Designing a minibinder for the transketolase C-terminal domain

The target is the C-terminal domain of a bacterial transketolase.

Target sequence: MLRDGSDVTIIANGTLTHRAMKAAEILAADGIEARVLNMASVRPIDEEAIIAAAKETGAIVTCEEHTIFGGLGSAVAEVVTENAPVLMKRLGVPGIFPPTGSANFLLDEFGMSPEGIAMTATGLIKRKS

Starting binder sequence: SLEEELIKAIEYYENKGYPVTYIKNEIKETLREIREEGPSKALKALLNIATRYLTRFIVKSEEEKEKIKKLTKKIIEELFN

Predicted starting complex, target first:
Amino acid sequence: MLRDGSDVTIIANGTLTHRAMKAAEILAADGIEARVLNMASVRPIDEEAIIAAAKETGAIVTCEEHTIFGGLGSAVAEVVTENAPVLMKRLGVPGIFPPTGSANFLLDEFGMSPEGIAMTATGLIKRKS
Amino acid sequence: SLEEELIKAIEYYENKGYPVTYIKNEIKETLREIREEGPSKALKALLNIATRYLTRFIVKSEEEKEKIKKLTKKIIEELFN
Repeated sequence: MLRDGSDVTIIANGTLTHRAMKAAEILAADGIEARVLNMASVRPIDEEAIIAAAKETGAIVTCEEHTIFGGLGSAVAEVVTENAPVLMKRLGVPGIFPPTGSANFLLDEFGMSPEGIAMTATGLIKRKS
Repeated sequence: SLEEELIKAIEYYENKGYPVTYIKNEIKETLREIREEGPSKALKALLNIATRYLTRFIVKSEEEKEKIKKLTKKIIEELFN
């Protein structure tokens, strides 16, 4: 657990961990305390940490550099739906090479900038209240 | 109104094909919820984050950035104080 928090959980792997921590800082500026988990391994995935995060924060955002199909977000969703269902949003690359000239913009469109992650998390917090 | 001015500014970019429809809709819903149910830190955070995103990644003109920042600041001041 890279950061504790009770308002929402952000789960990231790889280079997106830094962006997730930046998103947590953005949220903290407005009084929102995000938990940040680094999932270094999808096999095996840390099911206990996921279940605790779901129960203790009530909303989960996952962030991965790969397509959301068959990746971190899917593994987390399987644990959550069977054990502690909460609102969840998966952020990742769509599996198609991004268009030239707008790579950072497309990443923001998929919500993987620190601002995009923070906005996604805030949207879930609004919906669970 | 300040809200109408902000939404029009976002619609300008939406009409040019920028992916701001989700942000536009979230802002509209947030402003409605603040007026009907009162402010909250999540609603304030959403407005601030949306403005940060728009001014860093969508809007390129410094004049347009400042206009959006000022609109958001005034809206927050009216609704939260």

All structures and outcomes here are computational predictions, and none has been measured in an experiment.

Problem: What does E33Y+L43W do to the starting binder, our initial parent sequence?

Solution: Predicted binding is greatly reduced. Both original side chains lie against the target's K126, and the variant has no reliable docked structure. The aromatic rings may crowd that lysine, though either substitution could be responsible.

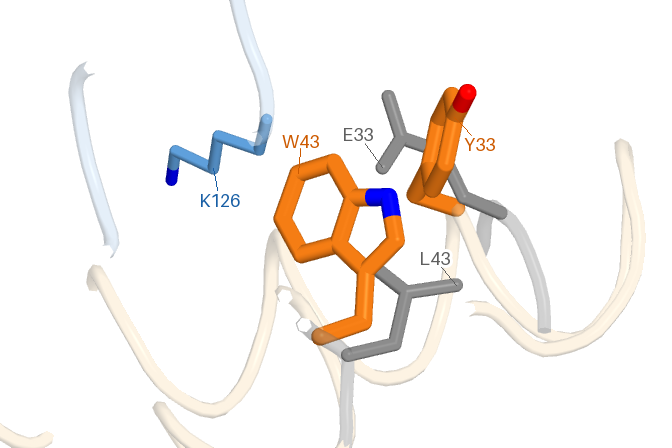
L43W and E33Y near the target's K126, with old side chains gray, new ones orange and target residues blue. Dashes in these pictures mark polar contacts in a single prediction; the text goes by what most predictions agree on, which may be fewer bonds.

Problem: How does P19N+K41E fare?

Solution: It is predicted to impair binding. In the parent, loop residue P19 touches the target's F105 and E109, while K41 hydrogen-bonds to the target's G31 backbone. The variant's placement is uncertain, but glutamate cannot donate that bond.

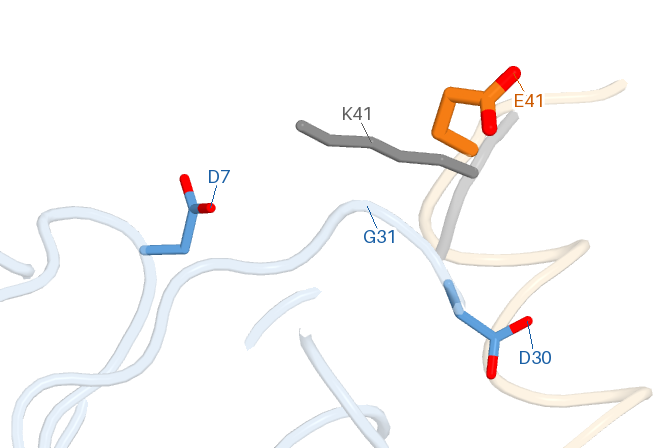
K41E near the target's D7, D30 and G31.

Problem: What about E33D+A45F?

Solution: This design is predicted to destabilize the complex severely, and no convincing arrangement emerges. The binder's A45, in helix 3, sits against the target's D30, where a phenyl ring may not fit. Shortening E33 could also affect its contact with the target's K126.

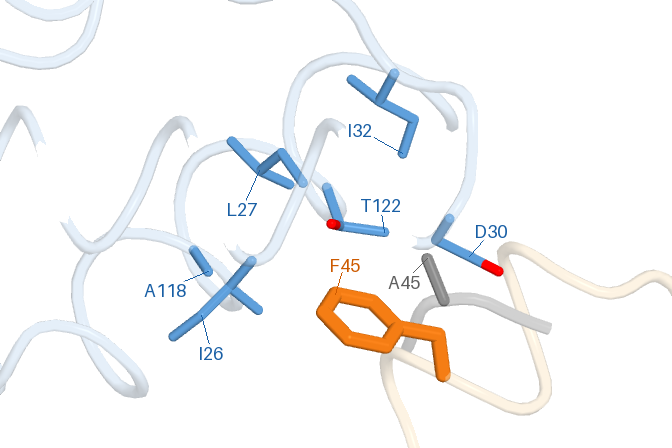
A45F among the target's I26, L27, D30, I32, A118 and T122.

Problem: What follows from I23V+E33A in helix 2?

Solution: Predicted binding is reduced, with no dependable binding geometry. The binder's I23 has no consistent target contact, so removing the E33 acid beside the target's K126 is a plausible but unproven cause.

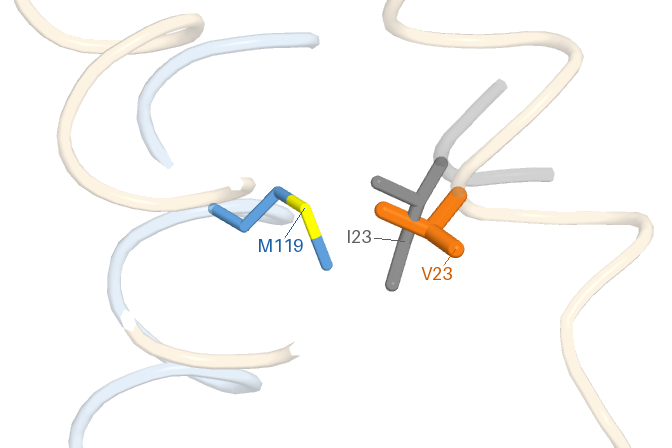
I23V near the target's M119.

Problem: How does the complex respond to K41Y+R52H?

Solution: The pair is predicted to diminish binding sharply, leaving the binder's position unresolved. It replaces both the lysine that bonds to the target's G31 and the arginine that forms a salt bridge with the target's E115. Neither ring offers the same flexible, positively charged reach.

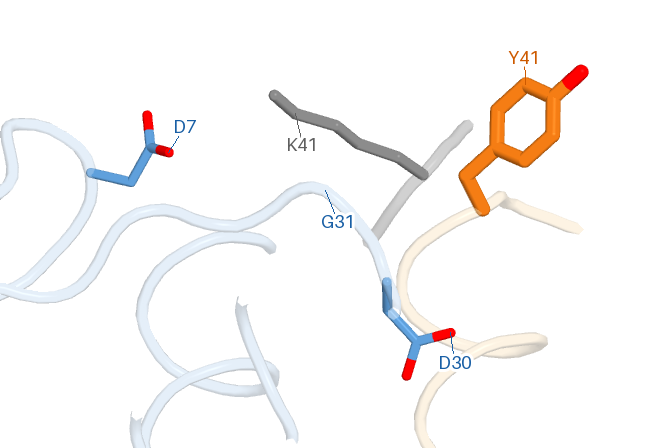
K41Y near the target's D7, D30 and G31.

Problem: What happens with L43H+K44R in helix 3?

Solution: It is predicted to improve binding. H43 still touches the target's K126. Whereas K44 had no lasting contact, R44 forms a salt bridge with the target's D30 and hydrogen-bonds to its backbone. Arginine's broad charged tip probably helps, although its effect is not isolated. This becomes the parent sequence.

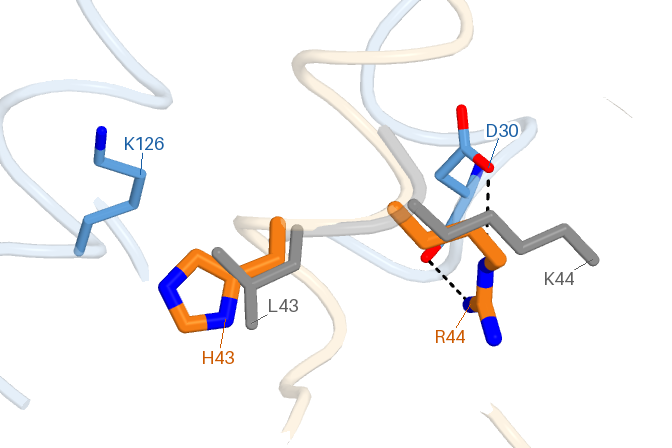
L43H and K44R with the target's D30 and K126.

Problem: What is the effect of A42L+L46Q?

Solution: This pair is predicted to stabilize the complex. L42 keeps alanine's contacts with the target's I125 and K126 and adds T122. Q46 leaves the target's K126 to lie against M119 and hydrogen-bond to T122. Fuller packing and a polar partner for threonine may outweigh the binder's H43 losing its contact. Both substitutions join the parent sequence.

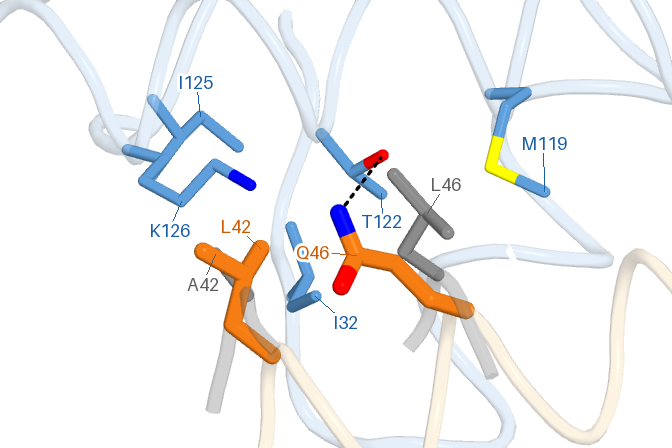
A42L and L46Q with the target's I32, M119, T122, I125 and K126.

Problem: Where does E33Q+A45M lead?

Solution: Predicted binding is reduced. Neutral Q33 gives up a salt bridge to the target's K126, and M45 reaches beyond the target's D30 to I32. The binder shifts and its K41 loses the backbone bond, suggesting that added bulk may displace helix 3.

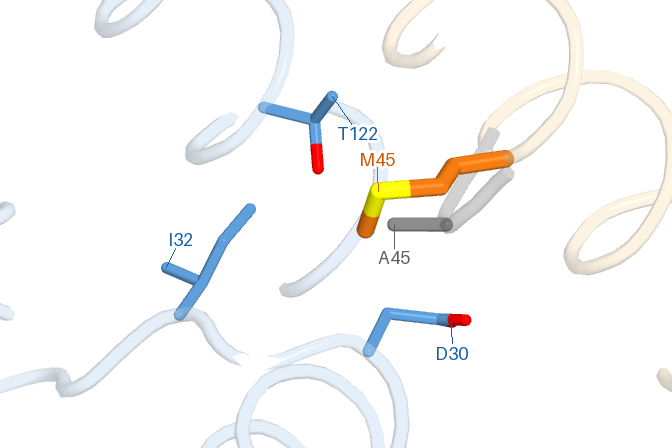
A45M near the target's D30, I32 and T122.

Problem: And A45D+R52F?

Solution: It is predicted to impair binding heavily, and the variant cannot be placed with confidence. D45 would put an acid beside the target's acidic D30, while F52 cannot form arginine's salt bridge with the target's E115.

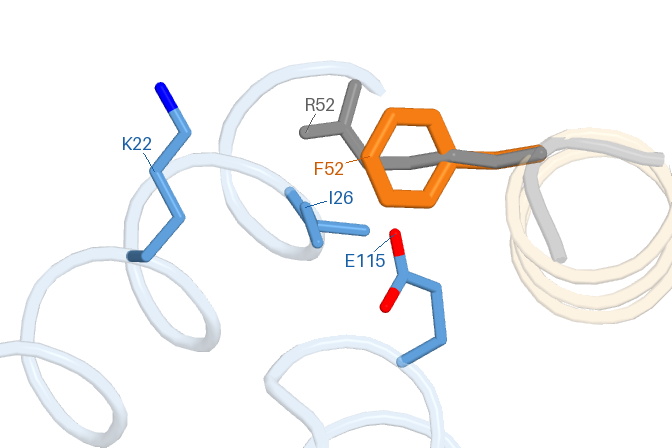
R52F, with the variant overlaid on the earlier design's pose, near the target's K22, I26 and E115.

Problem: How does I23F+E78K compare with the parent?

Solution: It is predicted to boost binding. Binder position 23 trades the target's F110 for E115 and M119, and the binder's Y22 and E26 also settle against M119. K78 in helix 4, like the glutamate before it, makes no persistent contact. Packing around the methionine is therefore the likelier explanation, and both substitutions are carried forward.

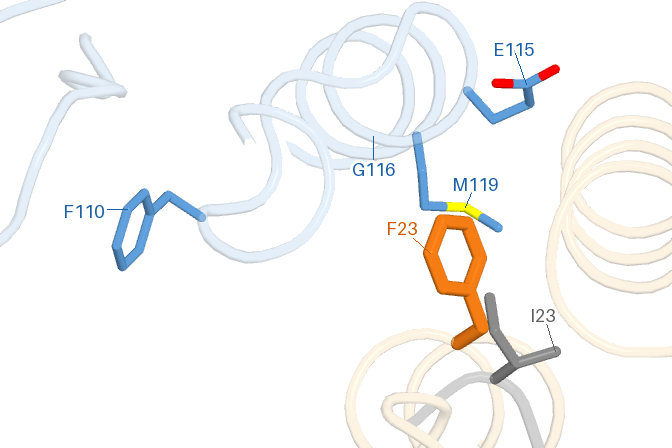
I23F with the target's F110, E115, G116 and M119.

Problem: What comes of E33K+I49V?

Solution: Predicted binding is much reduced. K33 loses the salt bridge to the target's K126, whose charge it now shares. The smaller V49 retains the target's A118 and M119 but no longer reaches I26 or E115. Either loss could matter.

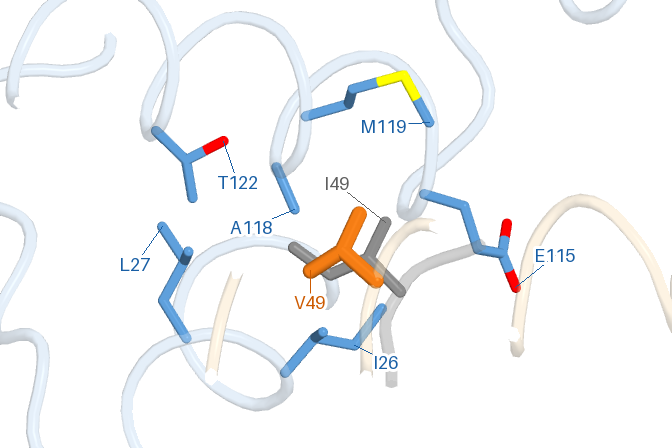
I49V among the target's I26, L27, E115, A118, M119 and T122.

Problem: What does Y53T+R56Q change?

Solution: The design is predicted to destabilize the complex substantially. T53 touches the target's F110 instead of E115, and Q56 only grazes E115, losing arginine's salt bridge. The binder's Y22 and F23 also leave the target's M119, so the disruption appears to spread to helix 2.

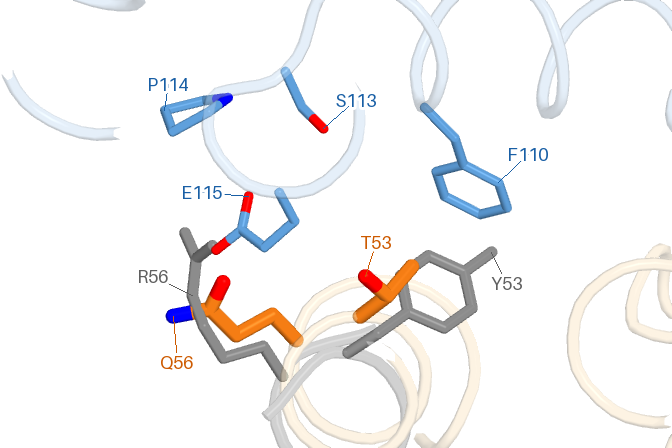
Y53T and R56Q with the target's F110, S113, P114 and E115.

Problem: How about F23H+I49Y?

Solution: It is predicted to diminish binding. H23 exchanges packing against the target's E115 and M119 for a hydrogen bond to S113. Y49 loses the target's E115, gains L27 and bonds to D30. The binder's Y22, E33 and K41 also lose contacts, so the new bonds seem insufficient compensation.

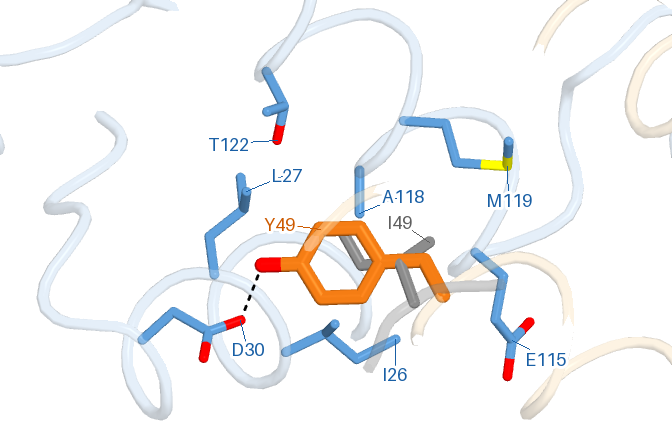
I49Y among the target's I26, L27, D30, E115, A118, M119 and T122.

Problem: What results from Y22F+E26D?

Solution: Predicted binding is greatly reduced. Y22 touched the target's M119 and hydrogen-bonded to the T120 backbone, but F22, lacking the hydroxyl, holds neither contact. The shorter D26 scarcely reaches the target's M119. Even conservative substitutions can apparently loosen this patch.

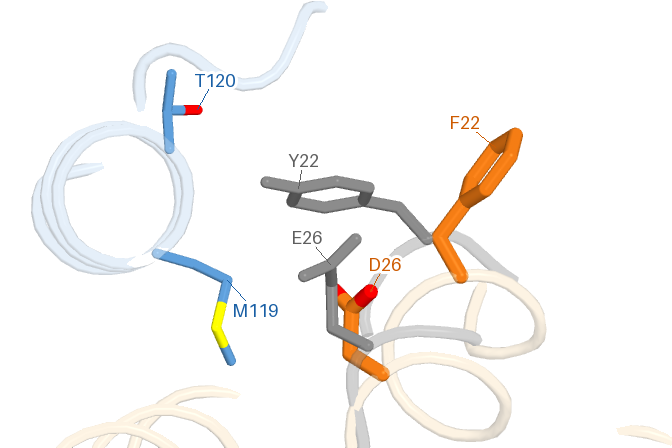
Y22F and E26D with the target's M119 and T120.

Problem: What does E33D+R52L do?

Solution: Predicted binding is essentially unchanged. D33 preserves the salt bridge to the target's K126, and the binder's E29 adds another. L52 keeps the target's I26 but loses E115. Gains and losses may cancel, so neither original side chain looks indispensable. The parent sequence stays.

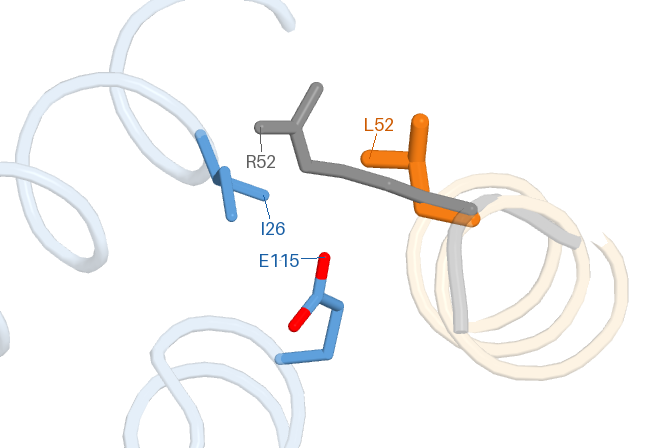
R52L with the target's I26 and E115.

Problem: What is the outcome of E29A+A45L?

Solution: It is predicted to impair binding strongly. A29 drops a marginal contact with the target's K126, while L45 touches the target's T122 as well as D30. The binder's K41 loses its hold on the target's G31, as it did with M45, again suggesting crowding at position 45.

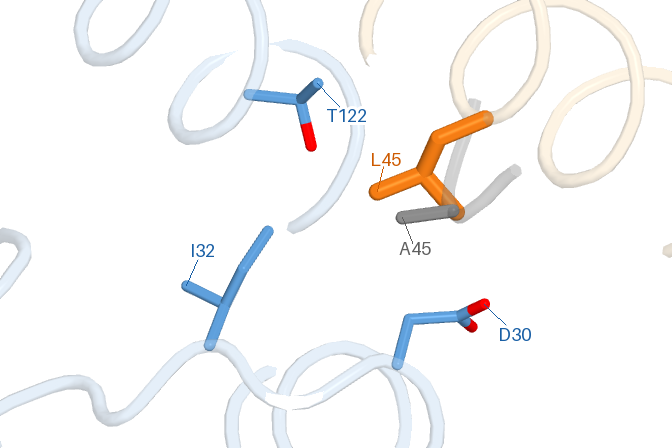
A45L near the target's D30, I32 and T122.

The best design combines I23F+A42L+L43H+K44R+L46Q+E78K, and its predicted binding is greatly improved over the start, with a confidently modelled interface.

Final binder sequence: SLEEELIKAIEYYENKGYPVTYFKNEIKETLREIREEGPSKLHRAQLNIATRYLTRFIVKSEEEKEKIKKLTKKIIEKLFN

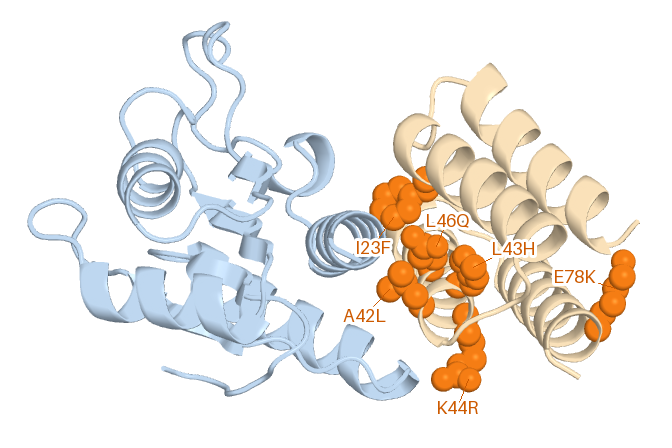
The final complex, with the target pale blue, the binder pale orange and substituted side chains as orange spheres.

The predictions favor a binder whose helices 2 and 3 surround the target's M119, using Y22 with its hydroxyl, an aromatic F23, a full-length E26, Q46 and a medium-sized hydrophobic I49. L42 covers the target's T122, I125 and K126, while Q46 bonds to T122. Around this packing, they favor complementary polar groups: an acid at binder position 33 for the target's K126, K41 for the G31 backbone, R44 and N48 for D30, and R56, with Y53 alongside, for E115. Binder position 52 accepts arginine or, alongside E33D, leucine.

The predictions also favor keeping alanine at binder position 45, since every design with a larger or acidic residue there does worse. They argue against removing the acid at 33, resizing I49, placing rings at 52, or trading packing around the target's M119 for scattered hydrogen bonds. Because substitutions come in pairs, these preferences for individual positions remain inferences.